Interviewer: The target is a bacterial tRNA (guanine-N(1)-)-methyltransferase C-terminal domain-containing protein: MQSDAVPLALDVALVHYPVVNKTGETIGAALTNLDLHDIARACRTFGVGRFYVVTPHHDQQGMIREILAHWRTGHGARANPDRSAALALVRICPDLDSLYAAVTAERGQRPTILATSARAGGKSWTFDRSKSAIAAGGPMLLLFGTAWGLAPEVLAGVDGVLPPIVGPDISYNHISVRSAVAIVLDRLLGIRS

The starting antibody Fv, with heavy (HC) and light (LC) chains each numbered sequentially, is: VH: QVQLVESGGGVVQPGGSLRLSCAASGFTFSDSYMHWVRQVPGKGLEWVAIIGHDNTETYYADSVQGRFTISRDNSKKTLFLRMNSLRAEDTAVYYCAKASYVYQYMDYWGQGTLVTVSS VL: DIQMTQSPSTLSASVGDRVTITCRASQGVSSFLAWYQQKPGKAPKLLIYKASTLQSGVPSRFSGSGSGTEFTLTITSLQPEDFATYYCQQLLVGFTFGQGTKVEIK

The predicted pose of the binder on its target:
Amino acid sequence: MQSDAVPLALDVALVHYPVVNKTGETIGAALTNLDLHDIARACRTFGVGRFYVVTPHHDQQGMIREILAHWRTGHGARANPDRSAALALVRICPDLDSLYAAVTAERGQRPTILATSARAGGKSWTFDRSKSAIAAGGPMLLLFGTAWGLAPEVLAGVDGVLPPIVGPDISYNHISVRSAVAIVLDRLLGIRS
Amino acid sequence: QVQLVESGGGVVQPGGSLRLSCAASGFTFSDSYMHWVRQVPGKGLEWVAIIGHDNTETYYADSVQGRFTISRDNSKKTLFLRMNSLRAEDTAVYYCAKASYVYQYMDYWGQGTLVTVSS
Amino acid sequence: DIQMTQSPSTLSASVGDRVTITCRASQGVSSFLAWYQQKPGKAPKLLIYKASTLQSGVPSRFSGSGSGTEFTLTITSLQPEDFATYYCQQLLVGFTFGQGTKVEIK
């Protein structure tokens, strides 16, 4: 029973920059208010410690802060405490270096950094290995990219890459980032009944 | 100059299907999120769907979830709405709209295309 | 879900009048509110975003105010081209429109 458990030493980051478009060019992806709510809810459900949003765009940072302030302390917190609890996990970072520094500071050591990718590559980590690492208690950070995924320079700097999420039709792989977060978290942390 | 032009509207029977198109120009299409919004004649606006930079980041209004599919072809600068299992209450003018980068306000709209679902 | 209610539903006014339209949210939406103008037979046009910021090219006679649950669109000197229907929209959770306020010539 997970009702009395402390939050896991597992954090999630949604990376809006640097990501790639269809042609492989590095871009900054937009953020919808729906992404923020859906992913925060999944993170809260699975006991994720923090949900980091990485964006260099000052106006996007400002928008996210305003949403968080509304749900943390105001009318939103009283009107919908479950949404407030989920959004309490959210932190904003302007770039990946700031993200890694923030996680290291909060966890007391540099986390193991795992990325997700729609494509298989080097540095492969199985879900079983990753579950074992989480159970061992060392801090872990999962990176998720929007658009066509994390830029190659991000993937080059991580400790491992989780296998792609594939179904029985291996020619179709168009899972949204919010669904990828939920599926990966379920594979790593889910309780089967 | 940003320009959005919808097409593909028409008359269809209940349970039928229709595909709307929206041709975009005057901005970098692949950089923008896009909306579909509908309006029953003589009534107000109803948000239908939003799509991100590619076909994976989609959200739908509850009223159309499971029946409508928003998609885009960035190479052709075209937004689509595939509408299945159409009902009489889906009768409306359908607008495509460009989302602003940060807040996703609908800063530019097309002229709309009429969909009529009647027997 | 957040419901948006506008008042009045219809408003009659003369050129030169000061016009005020109210939009109320069923729960607080902070400053995540936009106003749109729609003339008959035309597509909507964004007027105001972030509750009070005018979109580029919108005349300064339009202004928005409010936060939380109550918002106001004001037209300080109504012009012939301002006879239209006005919609508010919340963008805190999803993209919900109000039912509209029609401004008609008296």

Every structure and binding effect here comes from computation rather than experiment.

What do HC glutamate 57 to asparagine and LC leucine 91 to threonine do to binding?

Designer: Predicted binding is reduced, so the starting design remains the current lead. HC Asn57 trades a like-charge encounter with target Asp35 for a hydrogen bond, but gives up packing against target Ser176 and Val177 and a bond to the latter's backbone. LC 91 keeps its backbone bond to target Asn33. Either replacement could be responsible.

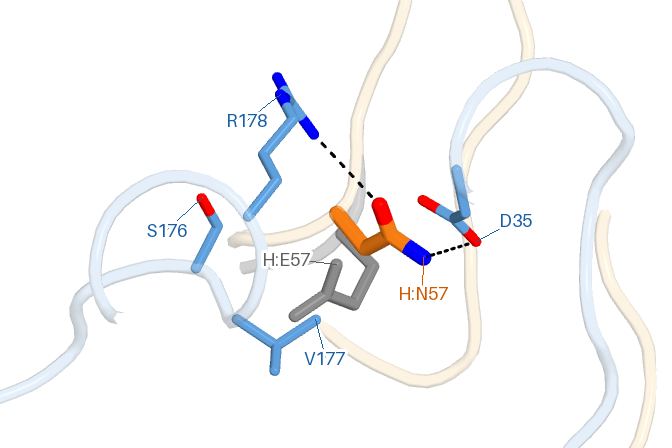
HC glutamate 57 to asparagine, old side chain gray and new orange, with target Asp35 and Ser176 to Arg178 in blue. Only one of the repeated predictions is pictured each time, with dashes for its possible hydrogen bonds; the text counts only contacts that most of the models share.

Interviewer: Is the mutant with LC leucine 92 to glutamine and LC glycine 94 to proline a stronger binder?

Designer: No, it is predicted to be far weaker, and its placement is uncertain. Polar glutamine may suit target Ile67, His70 and Trp71 less than leucine does, while proline may distort the backbone through which LC Gly94 bonds to target Asn33.

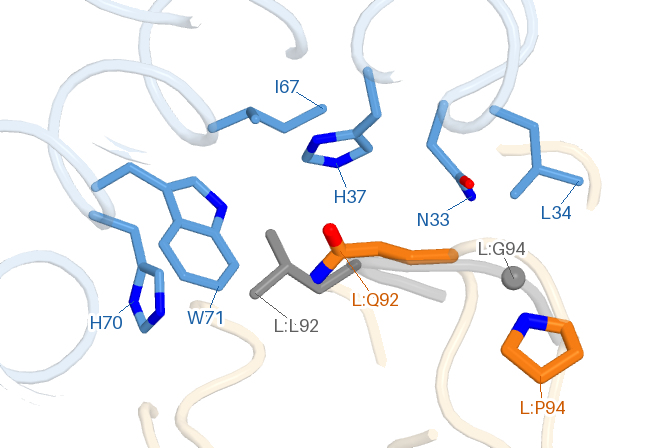
LC leucine 92 to glutamine and glycine 94 to proline, overlaid on the earlier pose near target Asn33, His37, Ile67, His70 and Trp71.

Interviewer: Might LC serine 30 to threonine with LC phenylalanine 32 to isoleucine bind more poorly?

Designer: Yes, poorer binding is expected. The phenylalanine ring covers Met63, Glu66 and Ile67 on a target helix, whereas isoleucine reaches only Glu66, a likely cost. LC Thr30 preserves its hydrogen bond to that glutamate, but the LC Ser31 side chain lets go of it.

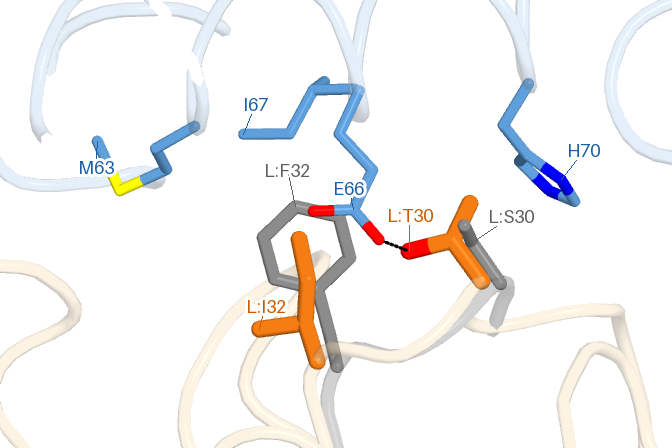
LC phenylalanine 32 to isoleucine and serine 30 to threonine beside target Met63, Glu66, Ile67 and His70.

Interviewer: Suppose HC threonine 58 to histidine and LC phenylalanine 95 to leucine are present. Is this a poorer binder?

Designer: Yes, a much poorer one in the prediction. Beforehand, the HC Thr58 backbone bonds to target Arg178, and LC Phe95 only grazes target Asn33 and Leu34. The mutant cannot be positioned reliably, so contacts do not explain the drop.

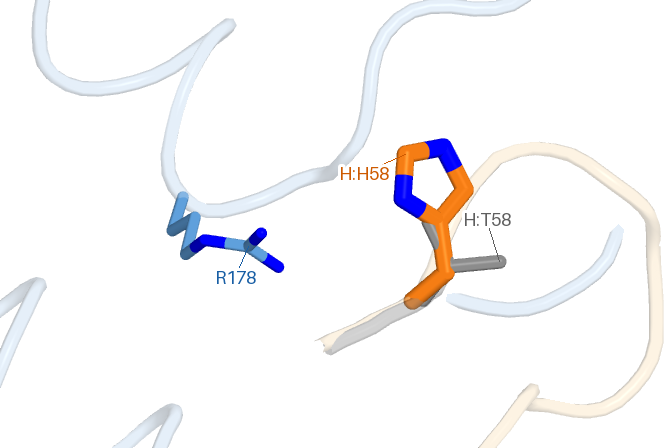
HC threonine 58 to histidine beside target Arg178.

Interviewer: Do HC histidine 53 to aspartate and HC glutamate 57 to asparagine make it stick better?

Designer: No, predicted binding stays roughly where it is, and neither is kept. HC Asp53 loses histidine's contacts with target Ala29 and Ala30, and HC Asn57 again swaps target Ser176 and Val177 for Asp35. A new hydrogen bond from HC Tyr101 to target His57 may help offset the losses.

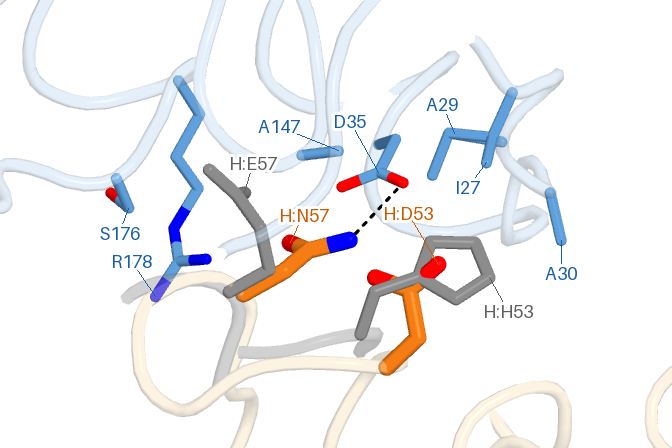
HC glutamate 57 to asparagine and histidine 53 to aspartate near target Ala29, Ala30, Asp35 and Ser176.

Interviewer: Would you expect HC threonine 56 to proline and HC glutamine 104 to glutamate to loosen the hold?

Designer: No, the modelled hold tightens, and this mutant becomes the current lead. In CDR-H3, glutamine bonds to the target's Leu31 backbone; glutamate instead bonds to target Thr32 and Asn33, whose hydrogen-bond donors plausibly suit a carboxylate. HC Pro56 extends the packing at target His174 and Ile175 to Ser176, and HC Tyr103 gains a bond to target Glu66. Both replacements may contribute.

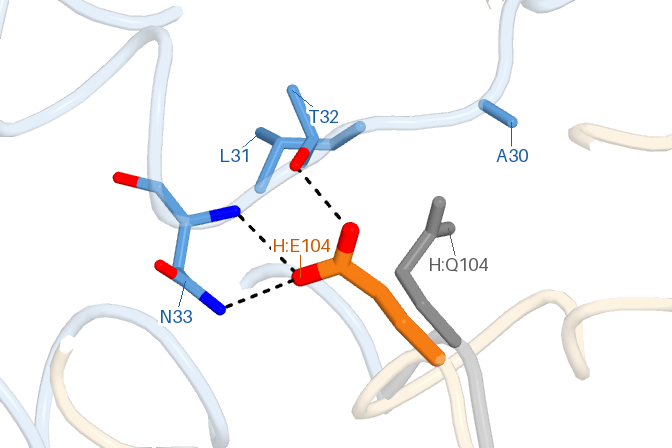
HC glutamine 104 to glutamate beside target Ala30 to Asn33.

Interviewer: What is the consequence of HC tyrosine 59 to aspartate with LC leucine 91 to threonine?

Designer: Computed binding is reduced. The tyrosine lies against target Leu34, Asp35, Asp38 and Arg178, with hydrogen bonds to Leu34 and Asp35. Aspartate loses those bonds and brings negative charge near Asp38, probably a poor match for this acidic patch. LC 91 keeps its backbone bond.

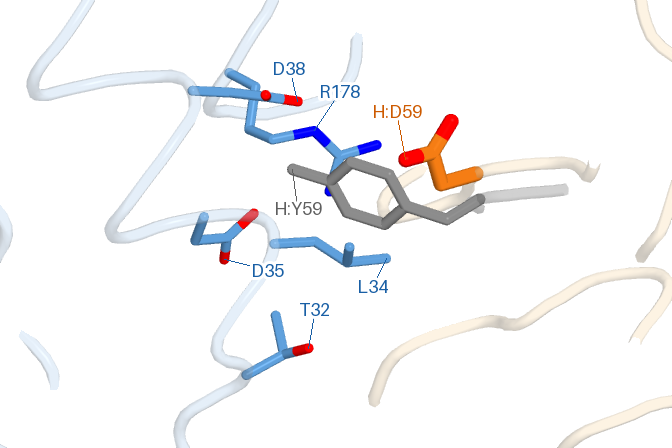
HC tyrosine 59 to aspartate among target Leu34, Asp35, Asp38 and Arg178.

Interviewer: Does HC valine 102 to alanine with LC leucine 92 to isoleucine give a stronger binder?

Designer: Yes, it is predicted to be stronger, and both carry forward. HC Ala102 stays against target Asp59 and touches Gln60 in place of Met63. Its smaller size may let HC Tyr103 form its new bond to the target's Met63 backbone. LC Ile92 loses target Ile67 but retains His70, Trp71 and the backbone bond to His37. Neither replacement can take sole credit.

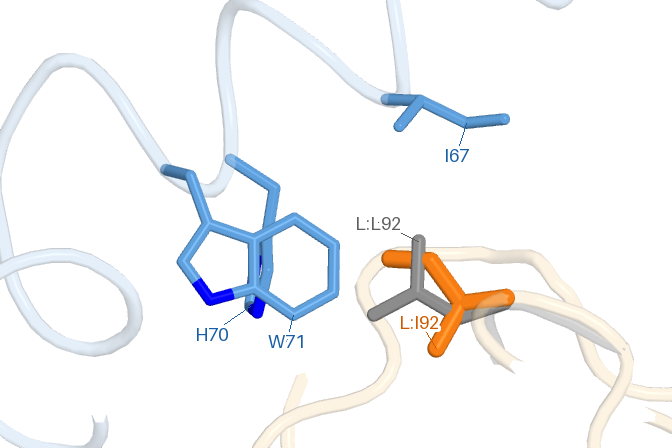
LC leucine 92 to isoleucine beside target Ile67, His70 and Trp71.

Interviewer: Might HC tyrosine 101 to glutamine with LC leucine 91 to threonine bind more poorly?

Designer: No, it is expected to bind better, and both join the current lead. Their own contacts do not explain why: HC Gln101 sheds tyrosine's contacts with target Gly28, Ala30 and His57, keeping just a backbone bond to Gln60, and LC 91 bonds as before. Other residues may settle better, as HC His53, HC Glu104 and LC Ser30 gain packing against target Ala30, Asn33 and Glu66, respectively.

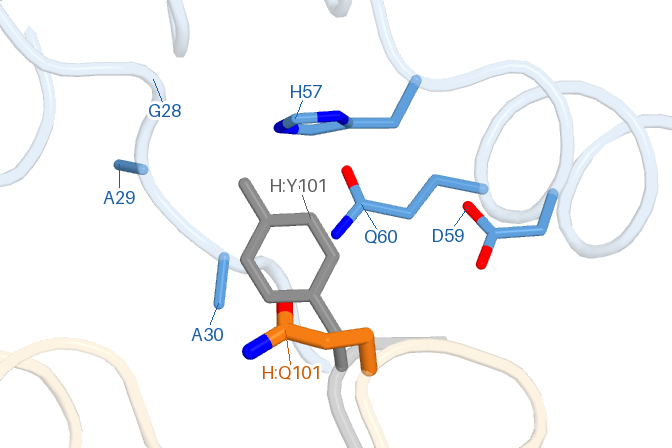
HC tyrosine 101 to glutamine near target Gly28, Ala30, His57 and Gln60.

Interviewer: Suppose it has HC tyrosine 33 to asparagine and HC histidine 53 to aspartate. Does it become a poorer binder?

Designer: No, it is predicted to be about as good, and the current lead stays. HC Asn33 exchanges ring packing along target Ala30 to Thr32 for a bond to the Leu31 backbone, perhaps an even trade. Here HC Asp53 reproduces histidine's contacts with target Ala29 and Ala30.

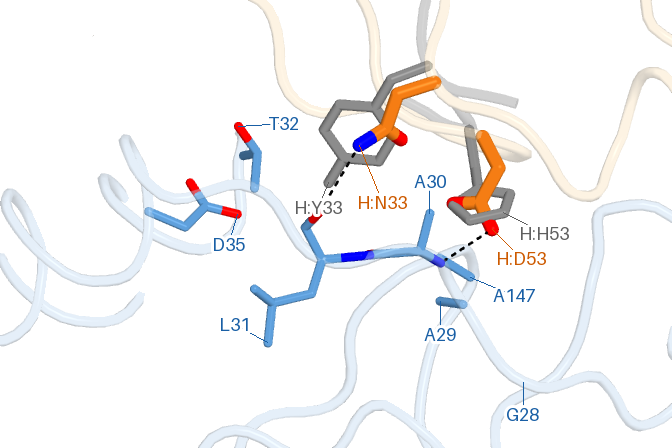
HC histidine 53 to aspartate and tyrosine 33 to asparagine along target Gly28 to Thr32.

Interviewer: Do HC glutamate 104 to glutamine and LC isoleucine 92 to leucine make it stick better?

Designer: No, these reversions make predicted binding far worse. HC Gln104 returns to the target's Leu31 backbone, abandoning the hydrogen bonds to Thr32 and Asn33. LC Leu92 loses target Trp71, and its backbone bond moves from target His37 to Asn33. This suggests the glutamate's bonds matter, though its effect is not isolated.

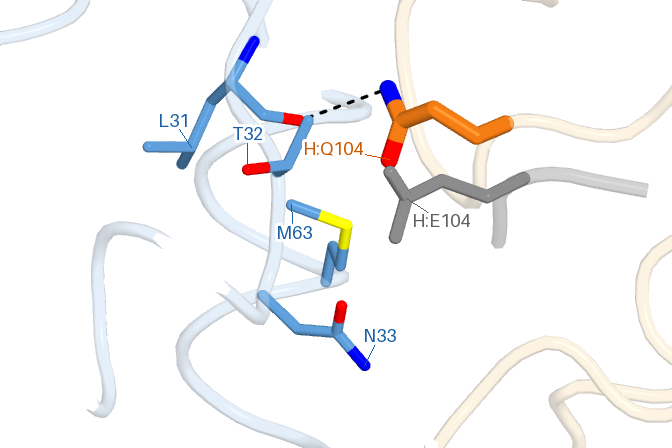
HC glutamate 104 to glutamine beside target Leu31, Thr32, Asn33 and Met63.

Interviewer: Would you expect LC glycine 28 to asparagine and LC valine 29 to lysine to loosen the hold?

Designer: Yes, the computed hold loosens greatly. The glycine's backbone bond to target His70 disappears, and LC Ser30 loses target Glu66. Lysine, like the valine, only brushes His70. CDR-L1 may need glycine's flexibility or valine's hydrophobic bulk to keep its shape.

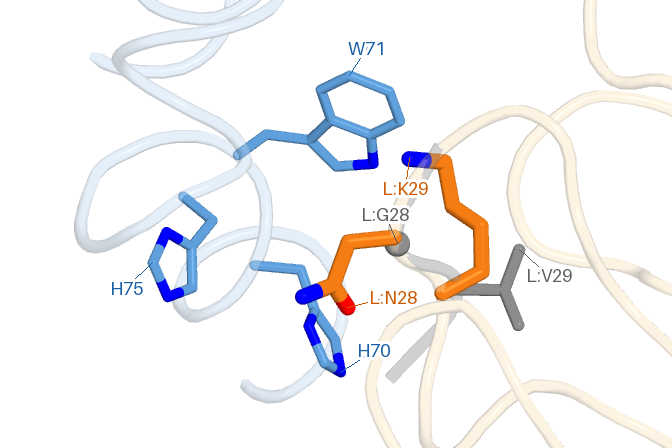
LC valine 29 to lysine and glycine 28 to asparagine near target His70, Trp71 and His75.

Interviewer: How would you summarise HC alanine 102 to methionine with LC glycine 28 to tyrosine?

Designer: Sharply reduced binding is predicted. LC Tyr28 keeps the backbone bond and adds packing against target His70 and His75, yet LC Ser30 again loses target Glu66. HC Met102 touches target Asp59 just as alanine does, while HC Gln101 loses its bond to target Gln60. Extra bulk may displace neighbors in either loop.

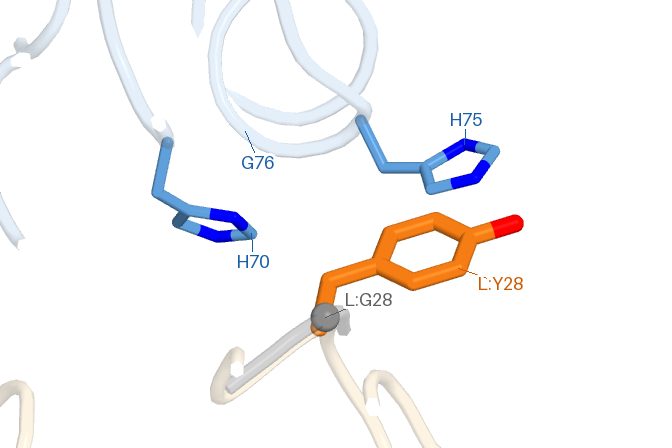
LC glycine 28 to tyrosine beside target His70, His75 and Gly76.

Interviewer: Is the mutant with HC aspartate 54 to tyrosine and LC serine 30 to threonine stronger?

Designer: No, it is modelled as a weaker binder. HC Tyr54 keeps aspartate's contact with target Trp148, and also packs against target Ala147 and bonds to its backbone. LC Thr30 retains serine's contacts with target Glu66 and His70. Nothing in these contacts accounts for the decline.

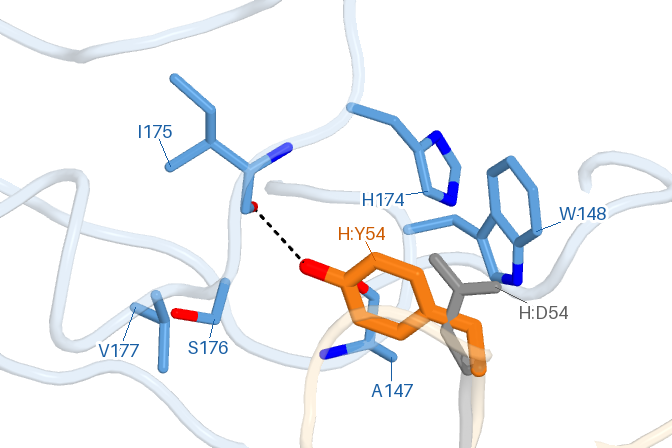
HC aspartate 54 to tyrosine near target Ala147, Trp148 and His174 to Val177.

Interviewer: Might HC proline 56 to phenylalanine with LC threonine 91 to leucine bind more poorly?

Designer: Yes, much poorer binding is expected. Phenylalanine keeps target His174 and reaches Trp148, but leaves Ile175 and Ser176, where compact proline may fit better. LC Leu91 retains its backbone bond. The packing of HC Glu104 and LC Ser30 gained earlier alongside LC Thr91 disappears, so either replacement could matter.

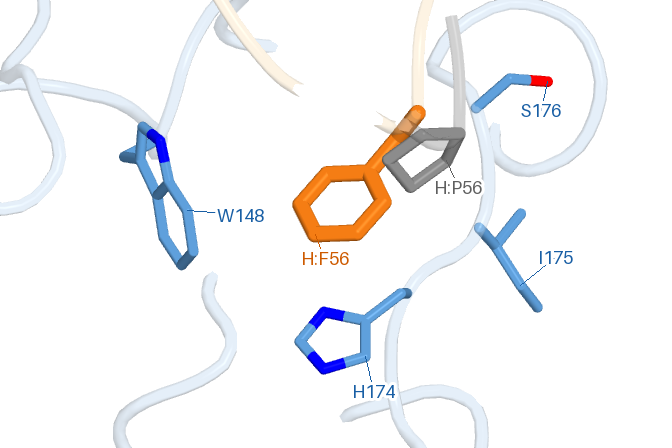
HC proline 56 to phenylalanine beside target Trp148, His174, Ile175 and Ser176.

Interviewer: Suppose HC tyrosine 33 to glutamine and LC serine 30 to valine are present. Is the binder poorer?

Designer: Yes, it is predicted to be poorer. HC Gln33 still touches target Ala30 and Thr32 and now bonds to the Leu31 backbone. Valine, however, lacks serine's hydroxyl, and both LC 30 and LC Ser31 lose their hydrogen bonds to target Glu66, which seems the likelier cost.

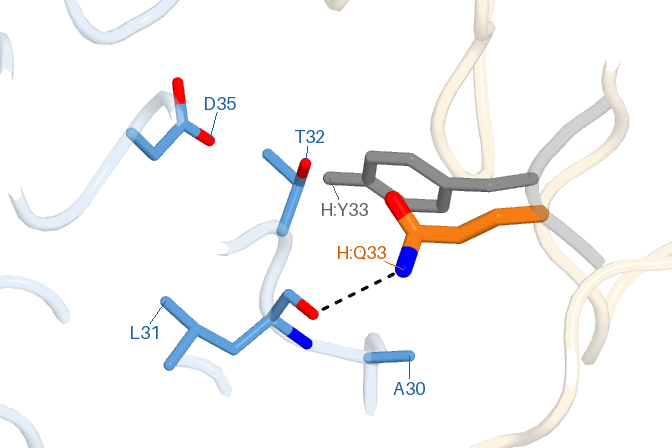
HC tyrosine 33 to glutamine beside target Ala30, Leu31, Thr32 and Asp35.

Interviewer: Do HC alanine 102 to leucine and LC serine 30 to glycine make it stick better?

Designer: No, predicted binding becomes far worse. LC Gly30 has no side chain to offer target Glu66, and LC Ser31 loses its backbone bond there. HC Leu102 still touches only target Asp59 and, as with methionine, the HC Gln101 bond to target Gln60 goes, possibly through crowding.

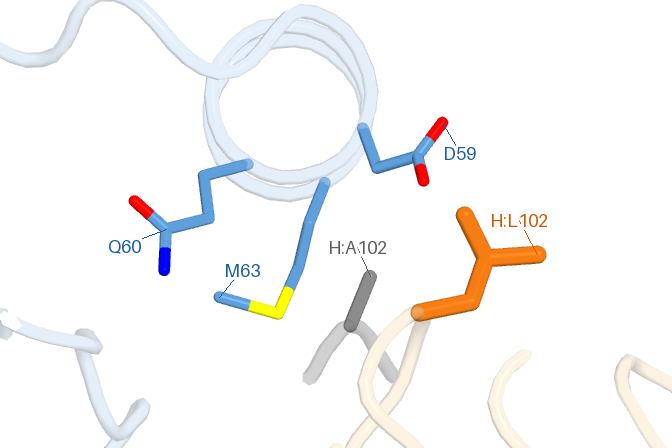
HC alanine 102 to leucine beside target Asp59, Gln60 and Met63.

Interviewer: Which design comes out best overall?

Designer: The one carrying HC Pro56, Gln101, Ala102 and Glu104 with LC Thr91 and Ile92. It is predicted to bind far better than the start, with a confidently modelled interface.

Its sequence is: VH: QVQLVESGGGVVQPGGSLRLSCAASGFTFSDSYMHWVRQVPGKGLEWVAIIGHDNPETYYADSVQGRFTISRDNSKKTLFLRMNSLRAEDTAVYYCAKASQAYEYMDYWGQGTLVTVSS VL: DIQMTQSPSTLSASVGDRVTITCRASQGVSSFLAWYQQKPGKAPKLLIYKASTLQSGVPSRFSGSGSGTEFTLTITSLQPEDFATYYCQQTIVGFTFGQGTKVEIK

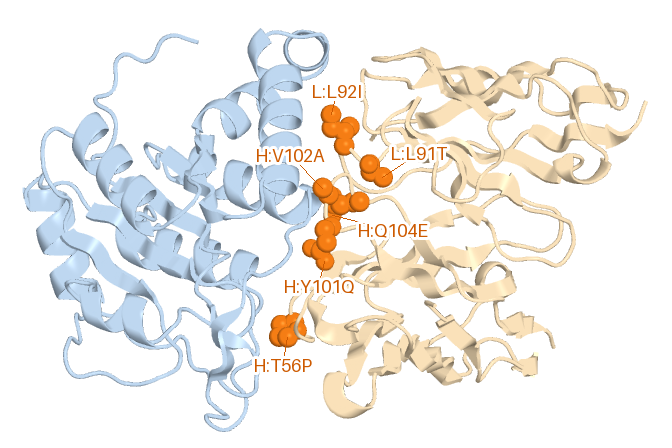
The whole final complex, target pale blue and binder pale orange, with side chains that differ from the start as orange spheres.

Interviewer: What does this target want from a binder?

Designer: The replacements come in pairs, so preferences at single positions are inferences. The predictions favor a carboxylate at HC 104 to accept hydrogen bonds from target Thr32 and Asn33, and tyrosine at HC 59 against target Leu34 and Asp35. Along the target helix from Met63 to Trp71, they favor serines at LC 30 and 31 for bonding to Glu66, an aromatic ring at LC 32 and hydrophobic isoleucine at LC 92.

They also favor compact residues, namely HC Pro56 and Ala102, and glycines at LC 28 and 94, where the backbone makes the contact. HC Gln101 and LC Thr91 are favored together, while HC 33 and 53 appear more tolerant.

They disfavor negative charge at HC 59 near target Asp38, bulk at HC 56, HC 102 or LC 28, and replacements that pull CDR-L1 off target Glu66, even when new contacts form elsewhere.